# Tuning a nanobody against a DinB-like protein

A tryptophan in a loop, flanked by helical residues, marked the site that this nanobody was modelled against. The target was a DinB-like domain-containing protein from Chloroflexota. Every structure and binding outcome described here was predicted by computation, and none was measured.

Target sequence: MRWSANGGAVKELSEYRLKLTNRLAQAAKEFRAACLAVKEPHTPLEDGWTVHQIAVHTRDVDKLVYGLRVHRTAQEENPEFPNFDGNAYLAENYDASESLKDLLDGFVENAEALVELLRALPAEAWSRLSRHTTLGNGLTLQSWVEKDLAHIEEHLETVRKQTRK

Starting nanobody: EVQLLESGGGEVQPGGSLRLSCAASGFTFSIYQMSWYRQAPGKQREWVSIILFTGTTYYAESVKGRFTISRDNAKNTLYLQMSSLRAEDTAVYYCARMPNPPGFSGGGRPAYWGQGTLVTVKP

Co-folded model of the target and the binder:
């Protein structure tokens, strides 16, 4: 966490962003693999959610929330984002018959497209600002990438922990 | 504020029936997965049944075929129809709102519970 006044701080930040970007692609693939390994994806886990529901939710939030916010912050000057009610969205749009493989393939494709965008960004674009109705002002593009990865990682951990048997 | 209020408990003979109700308020009932749990004297609280927001139901093995969970979204009410009651069904029964998906709130345990309603099946 220490920075030097010379080129060390720029190098450390560049390396961190590369790690974020690479992990995002890999986390998406790991999430797909973990979900597809589940024998009964429609049986509720300990928290009452099914693996199929978690997969749909993770795909939708990545596309409609974090992926969207990264894309818009890269293109627009200081965009403002509303709250997103994931429970309401899932309840209104959930289709239990949607192919688990197809939805996860689409999730990975969306994550890979986001990673291609991130790799093409100039360094200064990672510091572009946005606003959120309840999270406040000054939210960088980098912070949306960090939140996207955290969201995927938490759901991956849930699937792994609750389906380990 | 989230409120869950169970009712319908009481004493019954073995083989008898009871219908439990849980009145819900303070949240959009129809979008949450809802459960019944129970706690017998000296035992840990255990899961009994869940109904998903889709209407799909699941049951603990010990109650399959005897208990039926249902919901009425227009009345914001969860039900548990209990039949063929046995002494081992004696417990305090709790209505629970299942948590948000992981990553939005605290762990996998329900954060919102009712006060419970006592069911006693006489020996």
């Amino acid at each position: 966490m220490r920075w030097s006044a010379n080129g060390g701080a720029v190098k450390e930040l560049s390396e961190y962003r590369l790690k974020l970007t690479n992990r995002l692609a890999q986390a998406a693939k790991e999430f797909r693999a973990a979900c597809l390994a589940v024998k009964e994806p429609h049986t509720p886990l300990e928290d009452g959610w099914t693996v199929h529901q978690i997969a749909v939710h993770t795909r939708d939030v990545d596309k409609l929330v974090y992926g969207l916010r990264v894309h818009r912050t890269a293109q627009e000057e200081n965009p403002e984002f509303p709250n997103f009610d994931g429970n309401a969205y899932l309840a209104e749009n959930y289709d239990a018959s949607e192919s688990l493989k197809d939805l996860l393939d689409g999730f990975v494709e969306n994550a890979e497209a986001l990673v291609e965008l991130l790799r093409a960004l100039p360094a200064e674009a990672w510091s572009r600002l946005s606003r959120h109705t309840t999270l406040g002002n000054g939210l960088t593009l980098q912070s949306w990438v960090e939140k996207d990865l955290a969201h995927i990682e938490e759901h991956l951990e849930t699937v792994r922990k609750q389906t380990r048997k | 504020e989230v409120q869950l209020l169970e009712s319908g408990g009481g004493e019954v003979q073995p083989g008898g029936s009871l219908r439990l109700s849980c009145a819900a308020s303070g949240f959009t009932f129809s979008i949450y997965q809802m459960s019944w749990y129970r706690q017998a004297p000296g035992k840990q609280r255990e899961w009994v049944s869940i109904i998903l927001f889709t209407g799909t139901t699941y049951y603990a093995e010990s109650v399959k075929g005897r208990f039926t969970i249902s919901r009425d979204n227009a009345k914001n009410t969860l039900y548990l129809q209990m039949s063929s009651l046995r002494a081992e069904d004696t417990a305090v029964y709790y209505c629970a709102r299942m948590p948000n998906p992981p990553g939005f709130s605290g762990g996998g345990r329900p954060a919102y519970w009712g006060q419970g309603t006592l069911v006693t099946v006489k020996p």

Numbering runs sequentially along each chain, not by an antibody scheme. Each design was compared with its parent, the best design up to that point.

## 1. Tyr58→Ser

Replacing Tyr58 in CDR2 with serine was predicted to weaken binding. The tyrosine had hydrogen-bonded to the backbone of target His42 and rested against Thr43 and Pro44 in the same loop. With serine, the nanobody could not be placed reliably. Serine keeps a hydroxyl, but probably lacked the ring's reach and packing surface.

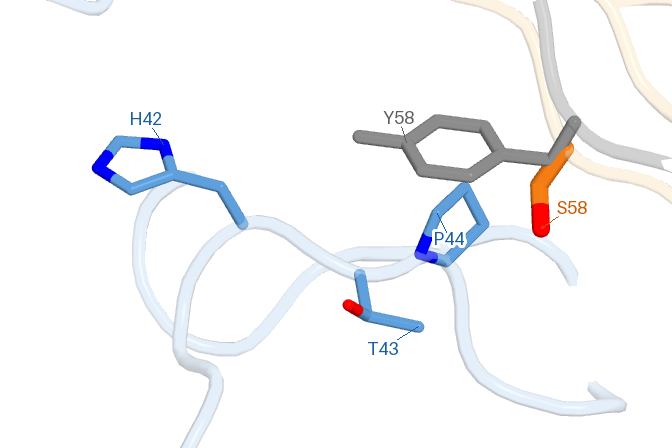
Tyr58→Ser beside target His42, Thr43 and Pro44, with the old side chain gray, the new one orange and target residues blue. Here and below, any dashes link polar atoms that lie close in one sampled model; the text follows the consensus of the predictions, so the two can differ.

## 2. Phe53→Ala

The modelled interaction got much weaker with Phe53→Ala in CDR2. The phenyl ring had nestled among target Trp49, Leu90, Ala91 and Tyr94, a largely hydrophobic patch. Alanine gave no dependable binding arrangement, presumably because a methyl group left most of that patch uncovered.

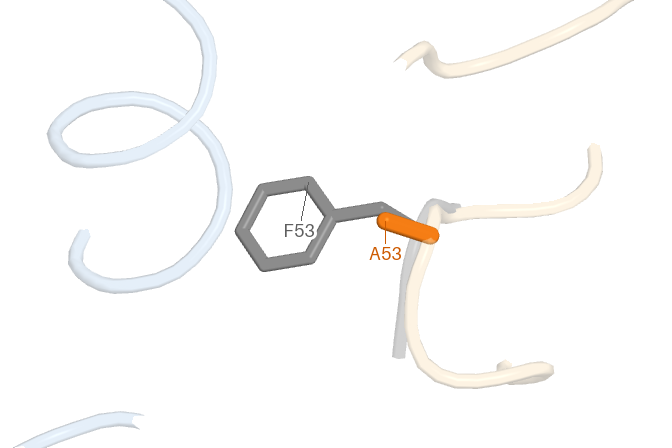
Phe53→Ala, with the parent superimposed on the new pose.

## 3. Phe53→Tyr

Tyrosine at the same position was predicted to weaken binding sharply. The ring remained, yet the complex became uncertain. The added hydroxyl may have been too bulky or too polar for the patch around target Leu90 and Ala91, since burying a hydroxyl without a hydrogen-bond partner is costly.

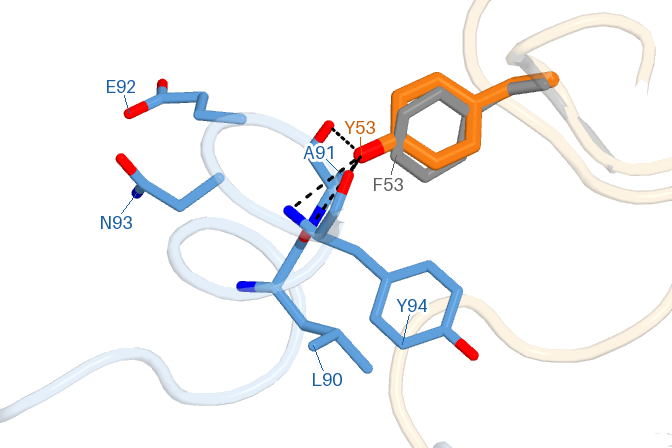
Phe53→Tyr near target Leu90, Ala91 and Tyr94, with the parent superimposed on the new pose.

## 4. Phe104→Ser

In CDR3, Phe104→Ser was predicted to strengthen binding, and this design became the parent. The phenylalanine had made no consistent contact, and serine only grazed target Glu154. Meanwhile, nanobody Ile50 lost its packing against target Pro44. These contacts did not explain the gain.

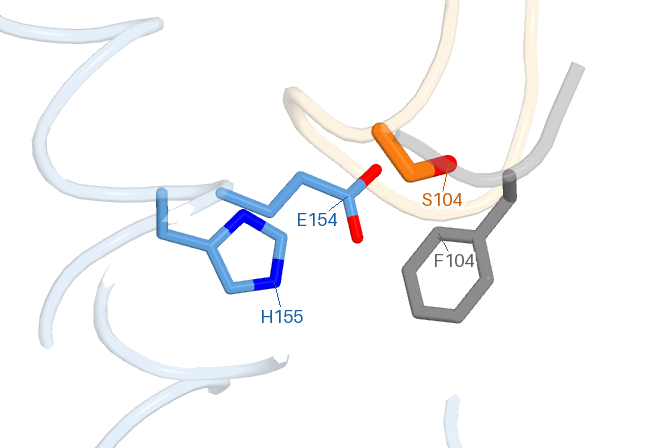
Phe104→Ser near target Glu154 and His155, with the parent overlaid on the new pose.

## 5. Gln33→Asn

With Gln33→Asn in CDR1, the modelled interaction became far weaker. Glutamine had hydrogen-bonded to target Gln53 and to the backbone of target Gly48. Asparagine offers the same amide on a chain one carbon shorter, so it may have fallen short of these partners. No trustworthy pose emerged.

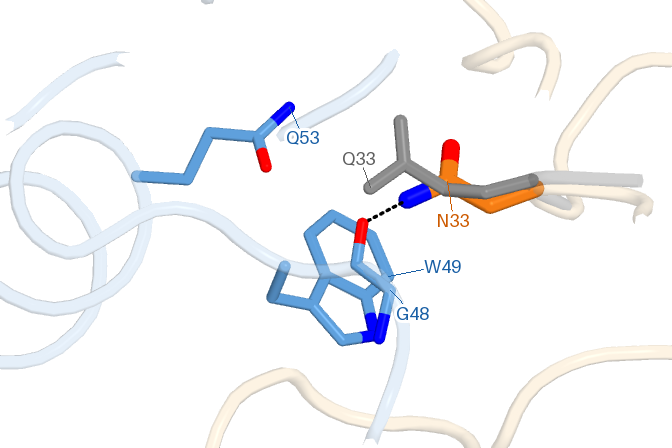
Gln33→Asn beside target Gly48, Trp49 and Gln53.

## 6. Gly108→Arg

Predicted binding stayed about the same after Gly108→Arg in CDR3, so the parent was kept. Glycine had brushed target Glu46 and Asp47. Although those acidic residues might seem natural partners, arginine formed no lasting contact. Nanobody Pro101 gained packing against target Trp49, without evident benefit.

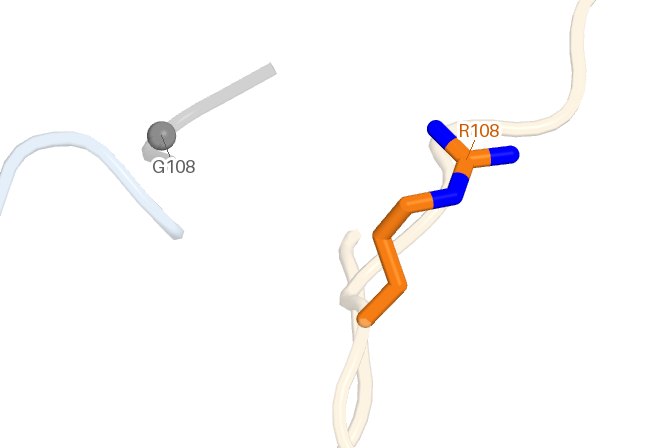
Gly108→Arg, with the parent overlaid on the new pose.

## 7. Phe53→Tyr

Made in the parent carrying Ser104, Phe53→Tyr was predicted to weaken binding greatly. Here phenylalanine had touched target Gln53 as well as Trp49, Leu90, Ala91 and Tyr94. Tyrosine again left the nanobody's placement in doubt, suggesting that the CDR3 replacement had not made the hydroxyl any easier to accommodate.

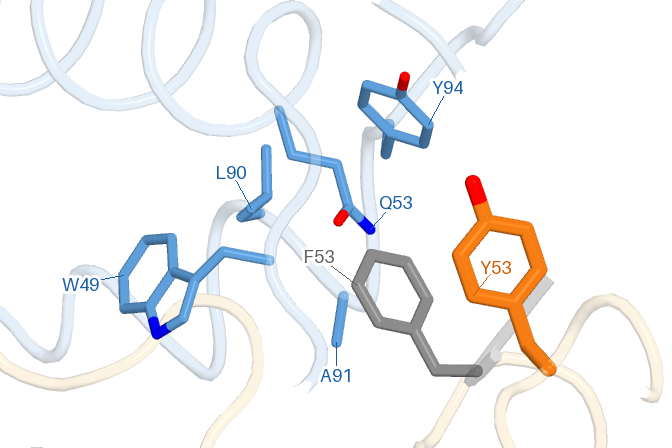
Phe53→Tyr among target Trp49, Gln53, Leu90, Ala91 and Tyr94.

## 8. Phe53→Leu

Leucine in place of Phe53 made the modelled interaction much weaker. The ring's packing between target Trp49 and Tyr94 gave way to an uncertain complex. Together with alanine and tyrosine, this suggested that the patch needed a side chain that was large, flat and nonpolar all at once.

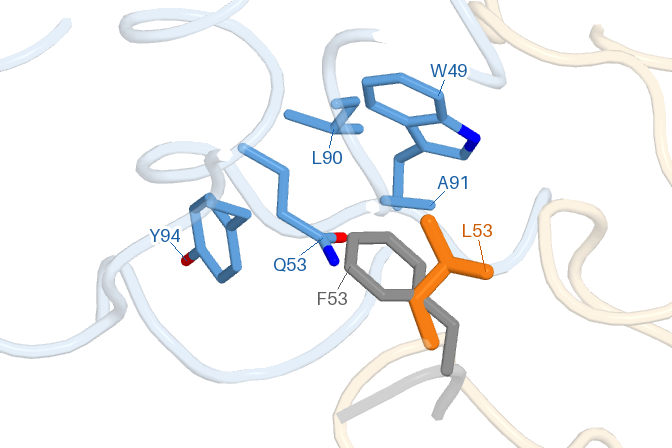
Phe53→Leu among target Trp49, Gln53, Leu90, Ala91 and Tyr94.

## 9. Pro99→Ile

The CDR3 replacement Pro99→Ile was predicted to weaken binding severely. Proline had lain against target Asp47 while its backbone hydrogen-bonded to target Trp49. Isoleucine yielded no reliable pose. Because proline restricts backbone rotation, it may have held the loop in a shape suited to that bond.

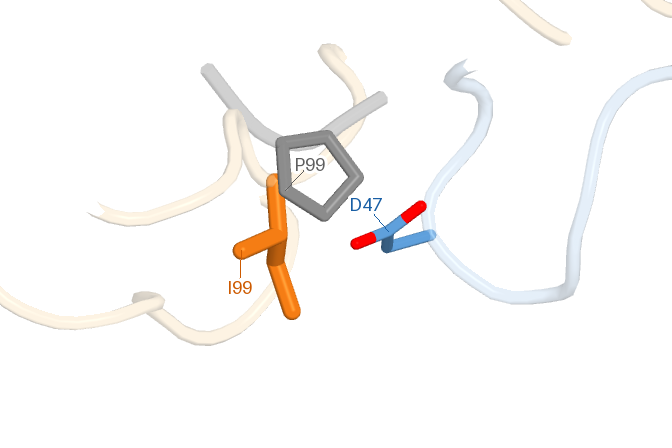
Pro99→Ile beside target Asp47.

## 10. Gly108→Asn

The modelled interaction got stronger with Gly108→Asn, which was carried forward alongside Ser104. Glycine's glancing contact with target Glu46 and Asp47 disappeared, and asparagine found no steady partner. Target Trp49 gained packing from nanobody Pro101 and lost it from nanobody Asn100. CDR3 may have shifted, but arginine had brought the same Pro101 contact without benefit, so the cause remained unclear.

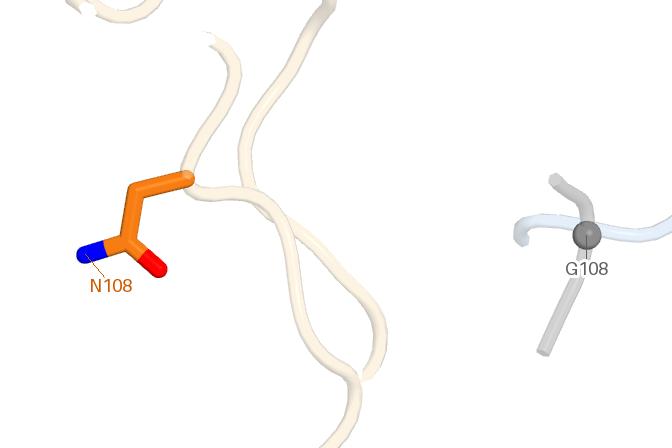
Gly108→Asn, with the parent superimposed on the new pose.

## 11. Pro101→Leu

Exchanging Pro101 in CDR3 for leucine was predicted to strengthen binding, giving a new parent. Proline had packed against target Trp49, His57 and Asn87. Leucine stayed against Trp49 and His57, and now met Asn87 through a backbone hydrogen bond. Unlike proline, leucine has a backbone NH to donate, which, along with its longer nonpolar side chain, may account for the gain.

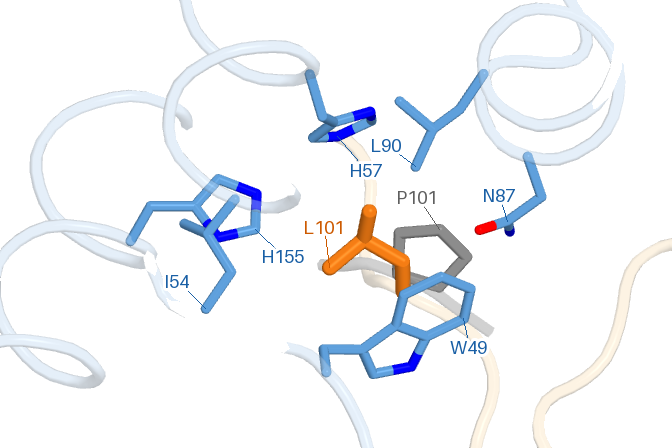
Pro101→Leu among target Trp49, Ile54, His57, Asn87, Leu90 and His155.

## 12. Leu101→Phe

After Leu101→Phe, the modelled interaction was far weaker. Phenylalanine kept leucine's contacts, including the backbone hydrogen bond, and also reached target Gln53, Ile54 and Leu90. The contacts alone therefore did not explain the loss. The rigid ring may have crowded a space better suited to a smaller side chain.

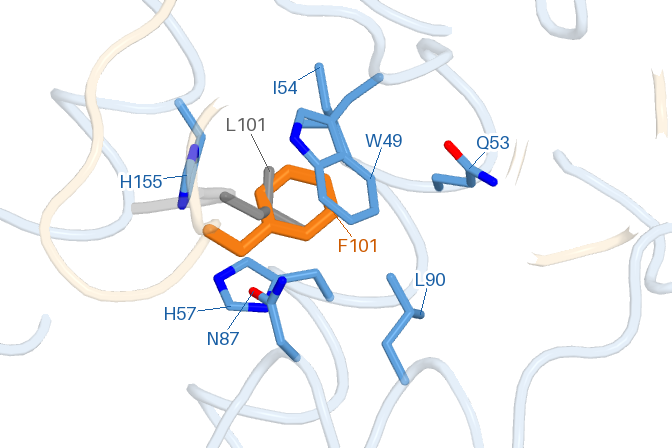
Leu101→Phe among target residues including Trp49, Gln53, Ile54, His57 and Leu90.

## 13. Tyr58→Arg

Arginine in place of Tyr58 was predicted to weaken binding drastically. Tyrosine had held the target loop from His42 to Pro44, whereas arginine produced no convincing complex. Both short serine and long arginine can form hydrogen bonds, so the missing feature was probably a ring that could lie against the loop and position a hydroxyl.

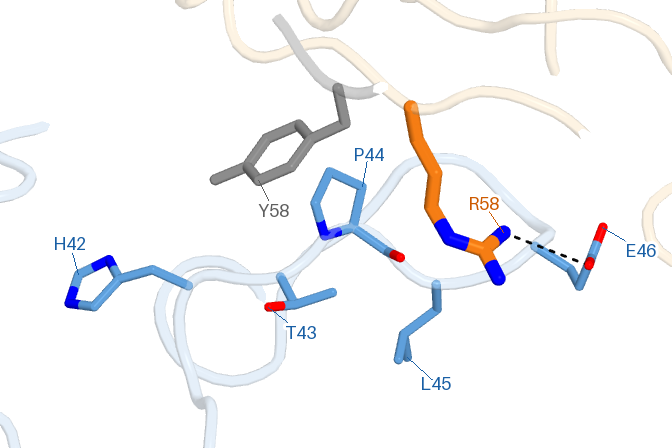
Tyr58→Arg beside target residues His42 through Glu46.

## 14. Met98→Trp

Met98→Trp in CDR3 left the modelled interaction much weaker. Methionine had leaned on target Asp47, and with tryptophan the binding arrangement was unresolved. A slim, flexible chain probably fitted against this loop in a way that a bulky indole could not.

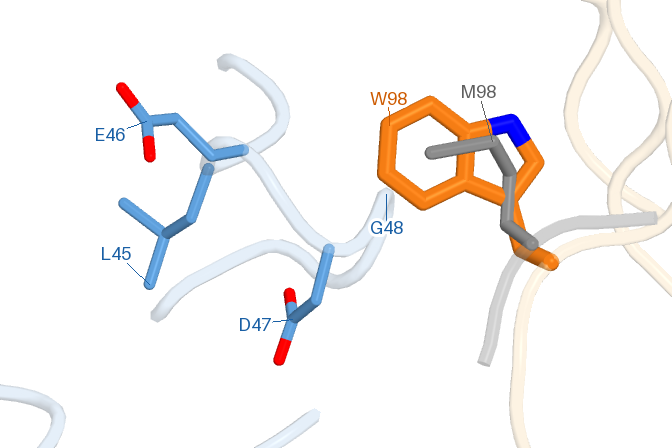
Met98→Trp beside target Leu45, Glu46, Asp47 and Gly48.

## 15. Leu101→Ile

Predicted binding was essentially unchanged by Leu101→Ile, and leucine stayed. Isoleucine preserved leucine's contacts and added packing against target Ile54 and Asn87. Nanobody Ile31 and Ser104 also gained hydrogen bonds with Asn87. The extra contacts brought no clear advantage, suggesting that either medium-sized aliphatic residue filled the space adequately.

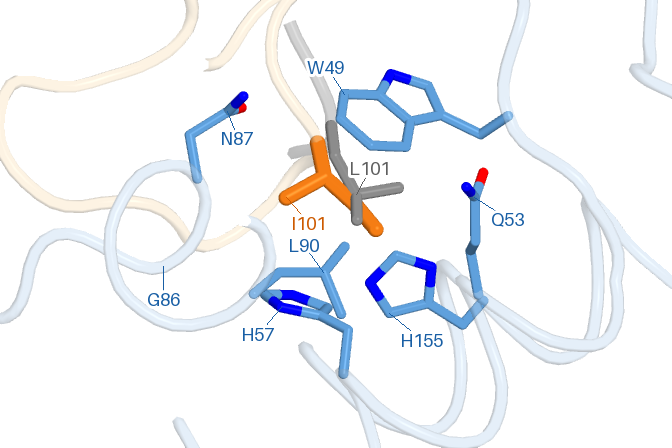
Leu101→Ile among target residues including Trp49, His57 and Asn87.

## 16. Ile31→Asp

In CDR1, Ile31→Asp was predicted to weaken binding greatly. Isoleucine had covered Asn87, Ala88 and Ala91 on a target helix, while aspartate gave no credible placement. A carboxylate was probably ill suited to a surface formed partly by alanine methyl groups.

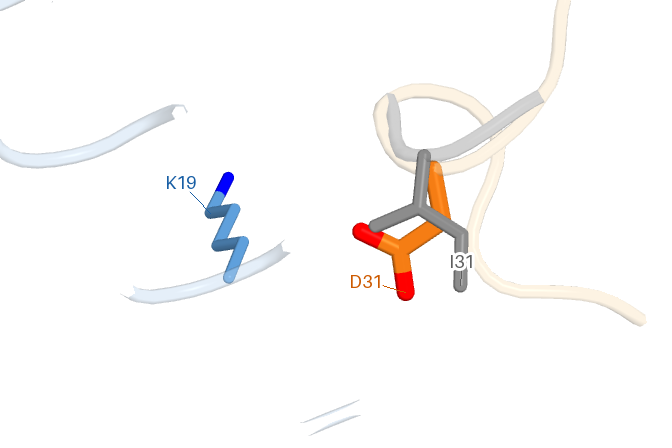
Ile31→Asp near target Lys19, with the parent overlaid on the new pose.

## 17. Ile31→Leu

The modelled interaction got weaker with Ile31→Leu, so isoleucine was retained. Leucine still touched target Ala88 but lost Asn87 and Ala91. Since these side chains are isomers, shape was the likely cause: branching next to the backbone seemed to suit this helix better.

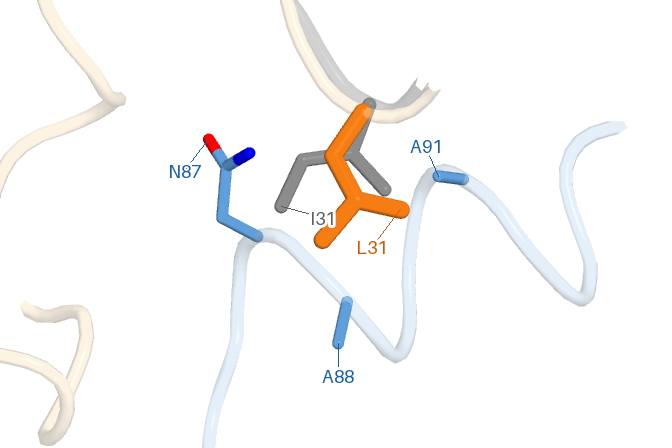
Ile31→Leu beside target Asn87, Ala88 and Ala91.

## What this target wants from a binder

Design 11 was the best overall. It combined Phe104→Ser, Gly108→Asn and Pro101→Leu, formed a confidently modelled interface, and was predicted to bind far more strongly than the starting nanobody.

Final nanobody: EVQLLESGGGEVQPGGSLRLSCAASGFTFSIYQMSWYRQAPGKQREWVSIILFTGTTYYAESVKGRFTISRDNAKNTLYLQMSSLRAEDTAVYYCARMPNLPGSSGGNRPAYWGQGTLVTVKP

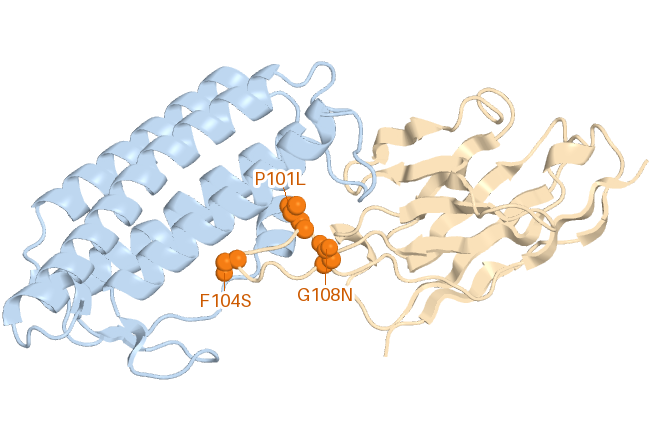
The final complex, with the target pale blue, the nanobody pale orange and the side chains of nanobody Leu101, Ser104 and Asn108 as orange spheres.

The predictions favored a close fit around target Trp49 and the neighboring helical residues. On the nanobody, this meant phenylalanine at 53 for the hydrophobic patch, isoleucine at 31 against the helix, and leucine or isoleucine at 101, with a backbone hydrogen bond to target Asn87. Along the target loop from His42 to Trp49, they favored the nanobody's long amide at Gln33, hydroxyl-bearing ring at Tyr58, flexible Met98 and rigid Pro99. At the margins, the small polar residues Ser104 and Asn108 were preferred, for reasons the contacts did not reveal.

The predictions disfavored shortening nanobody residues 33 or 58, placing charge at 31 or 58, adding aromatic bulk at 98 or 101, and every replacement tried at 53 and 99. Even conservative replacements could weaken modelled binding, and additional contacts did not by themselves strengthen it.